# Designing a minibinder for a nuclear transport factor 2 family protein

The target is a nuclear transport factor 2 family protein from Pseudonocardiaceae.

Target sequence: MTATPREVAHRLVEGISEQRWAELPDLYAEDTVVEQPFNPRPAVLRGRGDLAAHFAAAADRPLRVKAKNVVVHETTDPEVVVMEYDYDVDAQGRTGTVGNVLVLRVRDGRIVSSRDYHDHGAIAAIVAG

Starting binder sequence: SRRRRRQRRYRRIGRQLIKLIIDLRAQGKTASAIFSAGIEFQESQPPDVHPVLGVVLYWFLEFFGSDLSNAEIAAELEEINDEAVEEADQ

Computed backbone of the complex, before any changes:
Amino acid sequence: MTATPREVAHRLVEGISEQRWAELPDLYAEDTVVEQPFNPRPAVLRGRGDLAAHFAAAADRPLRVKAKNVVVHETTDPEVVVMEYDYDVDAQGRTGTVGNVLVLRVRDGRIVSSRDYHDHGAIAAIVAG
Amino acid sequence: SRRRRRQRRYRRIGRQLIKLIIDLRAQGKTASAIFSAGIEFQESQPPDVHPVLGVVLYWFLEFFGSDLSNAEIAAELEEINDEAVEEADQ
């Protein structure tokens, strides 16, 4: 049975929350494209290799996030889901909550594209203390 | 003016932080150890500069694991520091 887009979305945020960084690249297609449209320093992650490096780097960061209030919206396109959720952020005792939206396209149980709308300014404000 | 003097002070302090964290990365320190040192540096400074330093620390974390060189990260952080200093006057 192939995982649905809804199931893949939940596995993504659960894996991030549980810091299962090494497992997360497997959620993505080999030629996936991941963007962060609100990032003032935009970068595009292309391919599962870029995602593996991205999540490996997250393992060493002193910034931990846990997702909560997760809501997955199915769309009229069966490949596409919109996921809203909050992150509880902990940067070595500096804490706060920020909202997020991801738009995921999932094909054959793997993320083929993702637009990750994060509130980078709010996270920076938490880190600032 | 008082504004320009404050901006020069913020830029200087931010660049001191950048030098500290880049030197530690060049020594092979972990992201956690560098972040702790950066927080200690920030806490040693007057509170009015803390938002600028916090922005620099956040973006350092975003760049730490990248394949950018220390020189490239330092250049990005200097631009970020300059922008944060200008925003502090908004």

All structures and binding outcomes here come from a computer model's assessment of each variant's interface, not from measurement.

## The binder's helix 2

What do the binder changes p.Ala31Val, p.Ile39Leu and p.Glu40Lys do to the strength of the complex? They are predicted to strengthen it, and this candidate becomes the baseline, the design that is edited next. In helix 2, Ala31 only grazes the target, whereas the larger Val31 rests against the target's Asp60 and Pro62. Leu39 lies against the target's Arg94 as isoleucine does, and position 40 has no lasting contact either way. Better filling at 31 may help, but the three changes are not tested separately.

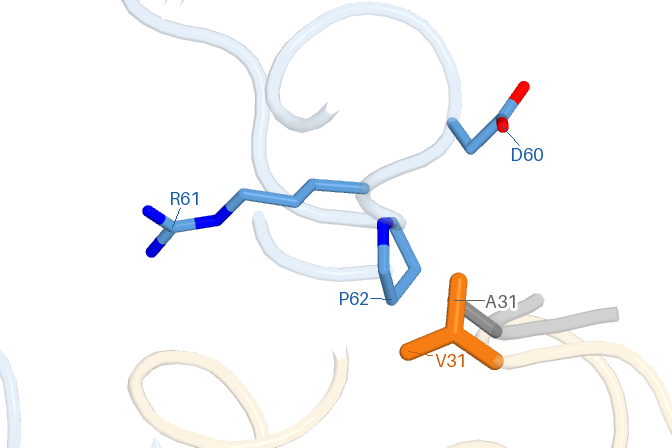
The p.Ala31Val change near Asp60, Arg61 and Pro62, with the old side chain in gray, the new one in orange and target residues in blue. In every panel, a dashed line is a polar contact in that particular model; some don't hold up in repeat predictions, and the text doesn't count them.

Is binding tighter, looser or the same with p.Leu39Gln? Much looser, by prediction, so leucine stays. Glutamine still lies against the target's Arg94, but binder Phe35 loses the target's Ala91 and binder Leu61 loses the target's Leu63. In this arrangement, a nonpolar side chain may better suit the hydrocarbon stem of the arginine.

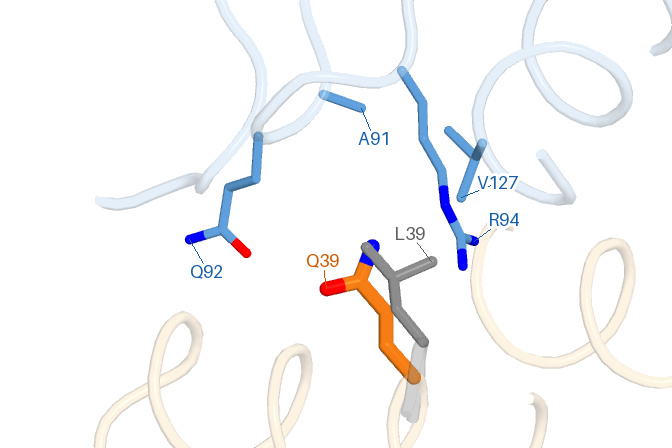
The p.Leu39Gln change with target residues Ala91, Gln92, Arg94 and Val127.

Were the binder to carry p.Ser36Pro, how would it fare? It is expected to do worse than the baseline, and the change is dropped. Both residues merely brush the target's Gln92, so the contacts offer little explanation. Proline lacks a backbone NH and may strain helix 2.

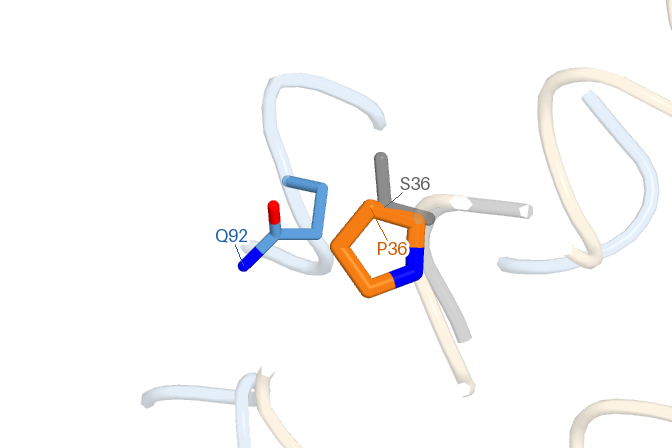
The p.Ser36Pro change beside the target's Gln92.

Do p.Phe35Glu, p.Leu39Phe, p.Glu43Ile and p.Leu57His tend to improve or spoil binding? They are expected to spoil it badly and are discarded. The model cannot place this candidate reliably, so only the old contacts are known. Binder Phe35 nestles among the target's Pro62, Ala91, Gln92 and Val127, while binder Leu39 and Glu43 meet the target's Arg94, the latter through a salt bridge. Putting a charge in the phenylalanine's largely nonpolar site could be costly, though any of the four may contribute.

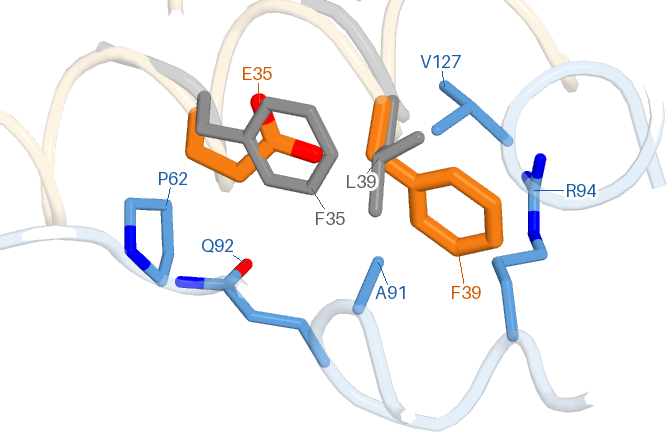
The p.Phe35Glu and p.Leu39Phe changes, overlaid on the earlier pose, with target residues Pro62, Ala91, Gln92, Arg94 and Val127.

## Around the target's Pro62

What does p.Leu61Ala do to the complex? It strengthens it in the model, making this the new baseline. In helix 3, leucine touches the target's Pro62 and Leu63, and alanine keeps only Pro62. However, binder Phe35 now reaches that Leu63, and binder Ser36 gains a backbone hydrogen bond to the target's Gln92. The smaller side chain seems to let its neighbours settle closer.

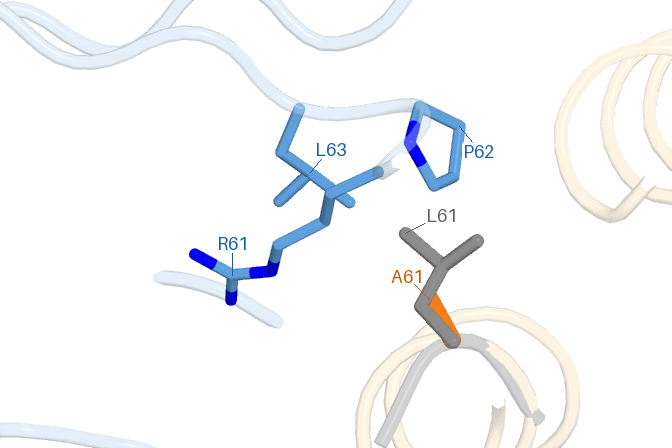
The p.Leu61Ala change with target residues Arg61, Pro62 and Leu63.

What is the verdict on p.Ser32Asn: tighter, looser or the same? About the same predicted binding, so the baseline stands. Serine in helix 2 already hydrogen-bonds to the backbone of the target's Asp60 and, through its own backbone, to the target's Gln92. Asparagine keeps both bonds, adds another to Gln92 and leans on the target's Pro62. Extra contacts need not bring a better outcome.

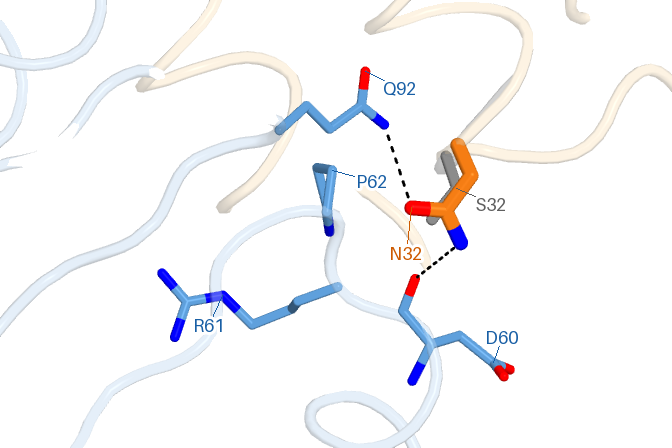
The p.Ser32Asn change with target residues Asp60, Arg61, Pro62 and Gln92.

## Helix 3 and its neighbours

How would a binder with p.Ser32Lys, p.Tyr58Ser and p.Phe63Val compare with the baseline? It is predicted to bind worse, and it is set aside. Binder Tyr58 covers the target's Leu63, His120, Ile123 and Ala124 and hydrogen-bonds to His120, while serine reaches only Ala124. Binder Lys32 gives up the bond to the target's Asp60, and binder Val63 loses phenylalanine's contact with the target's Arg41. Uncovering the mostly nonpolar patch under position 58 is one plausible cause.

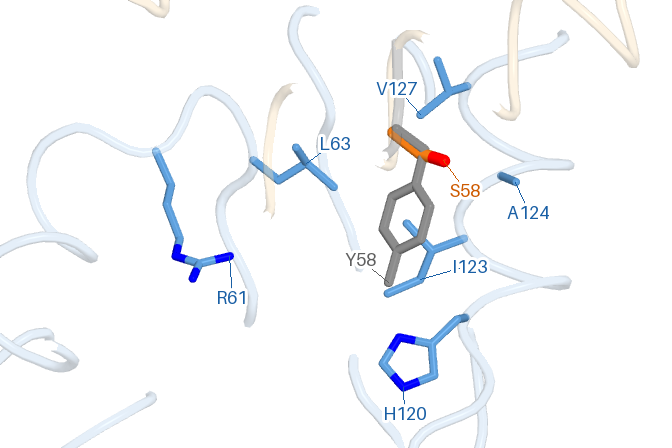
The p.Tyr58Ser change with target residues including Leu63, His120, Ile123 and Ala124.

Is binding helped or harmed by p.Tyr58Met, p.Glu62Trp and p.Phe63Trp? Neither, the prediction suggests, and none is adopted. Binder Met58 loses tyrosine's hydrogen bond but still covers the target's His120, Ile123 and Ala124, and adds Val127. Binder Trp62 trades a salt bridge with the target's Arg61 for broad packing and hydrogen bonds to the target's Gln36 and His120. Binder Trp63 finds no stable partner. Gains and losses may cancel.

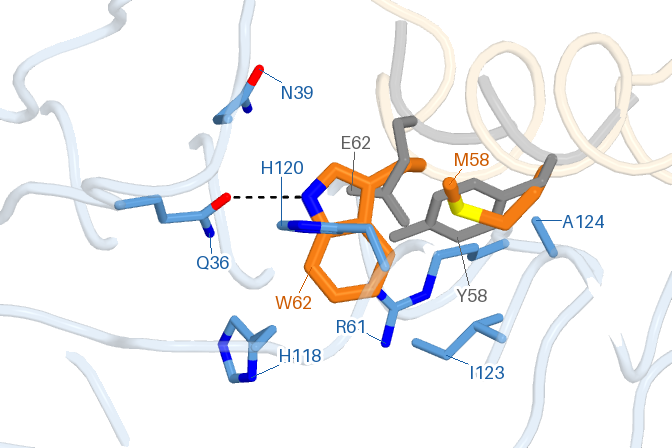
The p.Tyr58Met and p.Glu62Trp changes with target residues including Gln36, Arg61, His120 and Ile123.

How do p.Phe35Leu, p.Leu39Lys, p.Glu62Leu and p.Phe63His affect the strength of the complex? They have no notable computed effect and are not kept. The binder, however, sits differently. Its Leu35 moves to the target's Ala57 and Asp60, its Lys39 lies near the like-charged target Arg64, and its Leu62 meets the target's Asn39 and His120 in place of Arg61. Binder His63 retains the contact with the target's Arg41. This tie says little about how these residues would suit the baseline's pose.

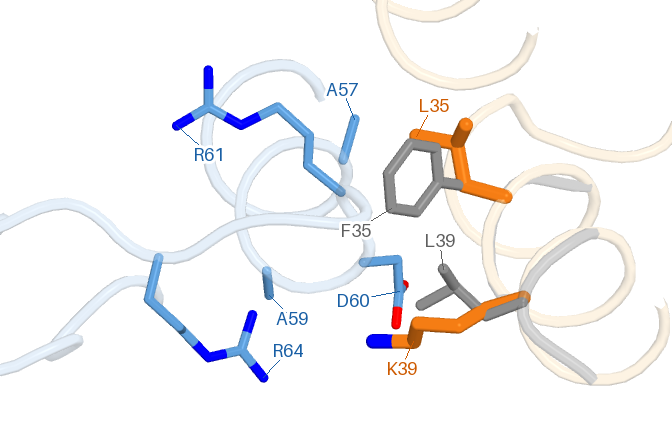
The p.Phe35Leu and p.Leu39Lys changes, with the old binder overlaid on the new pose, near target residues including Ala57, Asp60 and Arg64.

Does p.Pro47Lys give tighter, looser or unchanged binding? Essentially unchanged in the model, so proline remains. Neither residue at this helix 3 position makes lasting contact with the target, which probably explains the indifference.

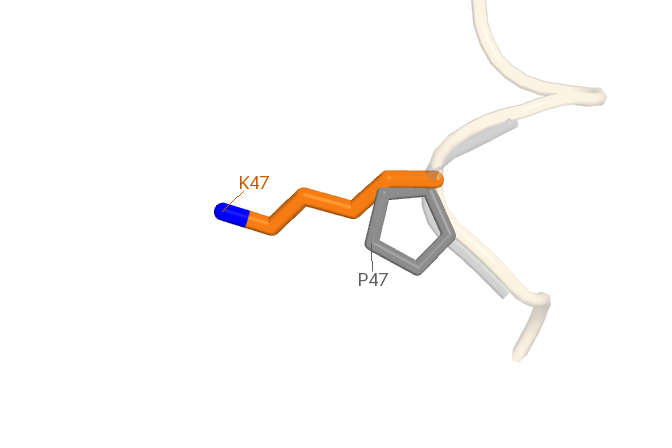
The p.Pro47Lys change, with no target residue near enough to draw.

## Across helices 2, 3 and 4

Were the binder to carry p.Ser32Asn, p.Val55Thr, p.Phe63Leu and p.Glu79Ala, how would it fare? It is predicted to do better, and all four enter the baseline. Binder Asn32 again adds contacts with the target's Pro62 and Gln92. Binder positions 55 and 79 still only skim the target's Ala124 and Arg41, respectively, and binder Leu63 loses contact with that arginine. Binder Gln42 swaps its hydrogen bond to the target's Arg94 for one to the backbone of the target's Val127. Since Asn32 alone is neutral, the gain presumably involves the other changes, but the contacts do not reveal how.

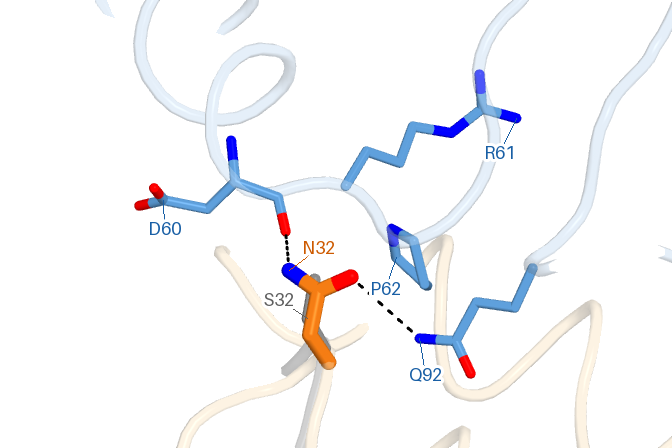
The p.Ser32Asn change in this candidate, with target residues Asp60, Arg61, Pro62 and Gln92.

Do p.Phe35Pro, p.Ser36Gly and p.Leu39Phe tend to improve or spoil binding? They spoil it severely in the prediction and are rejected. No dependable pose emerges. The changes remove the binder's Phe35 ring from the target's Pro62 and Leu63 and enlarge the residue facing the target's Arg94. Adjacent proline and glycine may also destabilize helix 2.

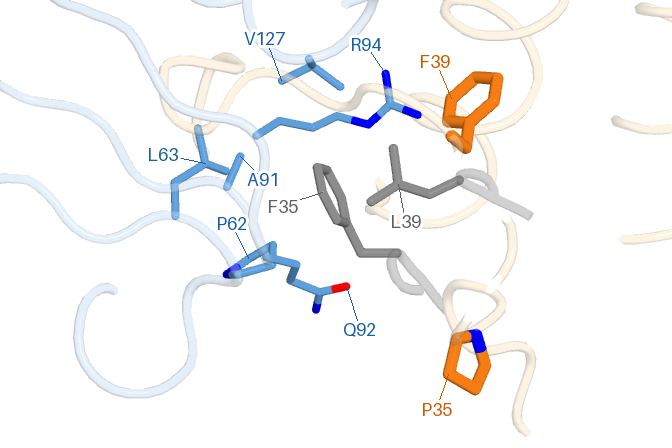
The p.Phe35Pro and p.Leu39Phe changes, overlaid on the earlier pose, with target residues including Pro62, Leu63, Gln92 and Arg94.

What happens to the complex with p.Leu39Tyr, p.Gln42Met and p.Trp59Tyr? It is predicted to weaken greatly, so the baseline holds. Binder Tyr39 gains contacts, including a hydrogen bond to the backbone of the target's Ala91, but binder Phe35 loses that residue and the target's Leu63. Binder Met42 cannot reproduce glutamine's hydrogen bonds to the backbone of the target's Val127 and Ala128. Binder Tyr59 touches only the target's Pro40, where tryptophan also spans Asn39 and His120. Crowding at 39 and the losses at 42 and 59 could all matter.

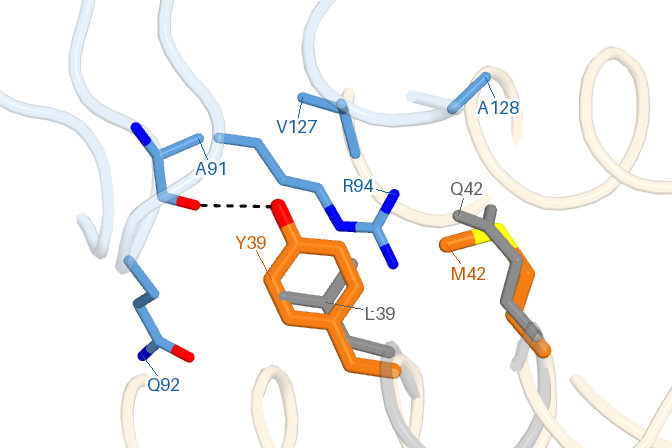
The p.Leu39Tyr and p.Gln42Met changes with target residues Ala91, Gln92, Arg94, Val127 and Ala128.

Tighter, looser or the same with p.Ala79Val? The modelled binding is about the same, and alanine stays. Both side chains in helix 4 hardly reach the target's Arg41, so the added bulk seems to have little to act on.

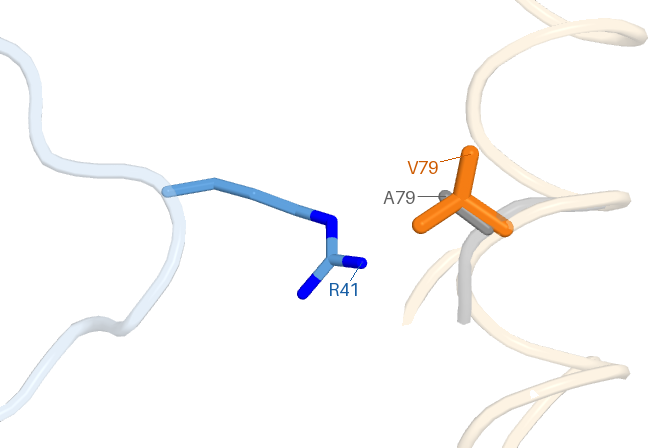
The p.Ala79Val change beside the target's Arg41.

How would p.Val31Tyr, p.Ser36Thr and p.Gly54Val fare against the baseline? Far worse, by prediction, and they are abandoned. The model finds no convincing placement. In the baseline, binder Val31 fits against the target's Asp60 and Pro62, binder Ser36 bonds to the target's Gln92, and binder Gly54 lies just off the target's Ala124, Val127 and Ala128. Every change adds bulk, which might hold the two surfaces apart.

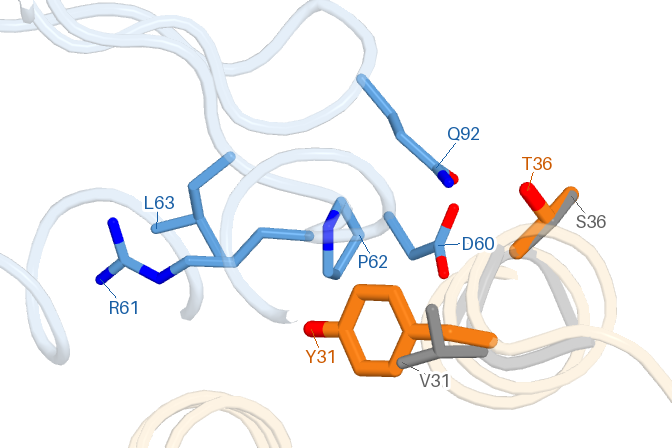
The p.Val31Tyr and p.Ser36Thr changes, overlaid on the earlier pose, with target residues including Asp60, Pro62 and Gln92.

Would p.Phe35Tyr, p.Ser36Lys, p.Ala79Leu and p.Glu83Tyr improve or spoil binding? They are expected to spoil it heavily, and none is retained. Again the pose is too uncertain to read new contacts. Binder Tyr35 would bring a hydroxyl into the mostly nonpolar site by the target's Pro62, and binder Tyr83 cannot form glutamate's salt bridge with the target's Arg41. The larger residues at 36 and 79 may share the blame.

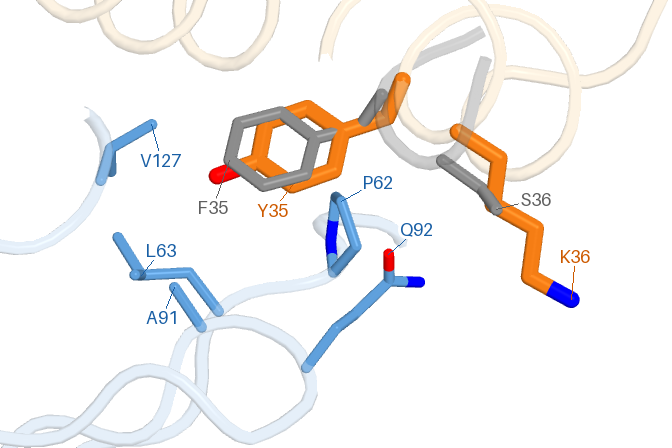
The p.Phe35Tyr and p.Ser36Lys changes with target residues Pro62, Leu63, Ala91, Gln92 and Val127.

What do p.Asn32His, p.Glu43Lys, p.Leu57Asn and p.Glu76Ser do to the strength of the complex? They weaken it in the model, leaving the baseline in place. Binder positions 43 and 76 lose their salt bridges with the target's Arg94 and Arg41, respectively. Binder Asn57 only grazes the target's Val127, on which leucine rests, and binder His32 makes one hydrogen bond fewer to the target's Gln92. Losing the charge pairs is a reasonable suspect, though it is not tested alone.

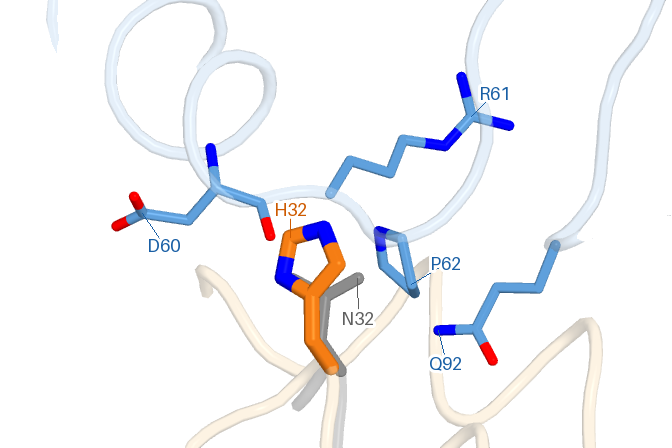
The p.Asn32His change with target residues Asp60, Arg61, Pro62 and Gln92.

## The whole interface

The best design carries p.Ala31Val, p.Ser32Asn, p.Ile39Leu, p.Glu40Lys, p.Val55Thr, p.Leu61Ala, p.Phe63Leu and p.Glu79Ala. It is predicted to bind far better than the starting design, with a confidently modelled interface.

Final binder sequence: SRRRRRQRRYRRIGRQLIKLIIDLRAQGKTVNAIFSAGLKFQESQPPDVHPVLGTVLYWFAELFGSDLSNAEIAAELEAINDEAVEEADQ

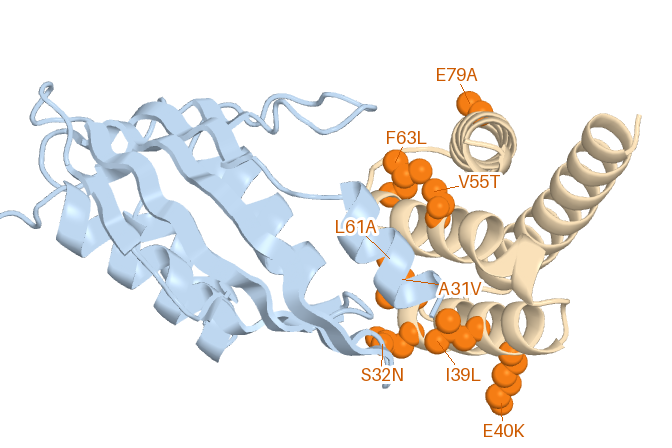
The final complex, with the target in pale blue, the binder in pale orange and side chains that differ from the start as orange spheres.

The predictions favor a close nonpolar fit around the target's Pro62 and Leu63, made by the binder's Phe35, a modest Val31 and a small Ala61. Binder Tyr58, Trp59 and Leu57 extend that packing to the target's His120, Ile123, Ala124 and Val127. Position 58 appears to need a sizeable, largely nonpolar side chain, and in this pose position 39 does best with leucine against the target's Arg94.

Around this packing, the favored design uses serine or asparagine at binder position 32 to bond with the target's Asp60 and Gln92, and Gln42 to bond with the target's backbone at Val127 and Ala128. Binder glutamates answer the target's arginines: Glu43 pairs with Arg94, Glu76 and Glu83 with Arg41, and the seemingly more replaceable Glu62 with Arg61. Binder positions 47 and 79 tolerate the single changes tried.

The predictions argue most directly against glutamine at binder position 39 and proline at 36. Candidates with several changes also suggest avoiding aromatic rings at 31 and 39, polar groups or proline at 35, added bulk at 54, and removal of the acids that face the target's Arg41 and Arg94.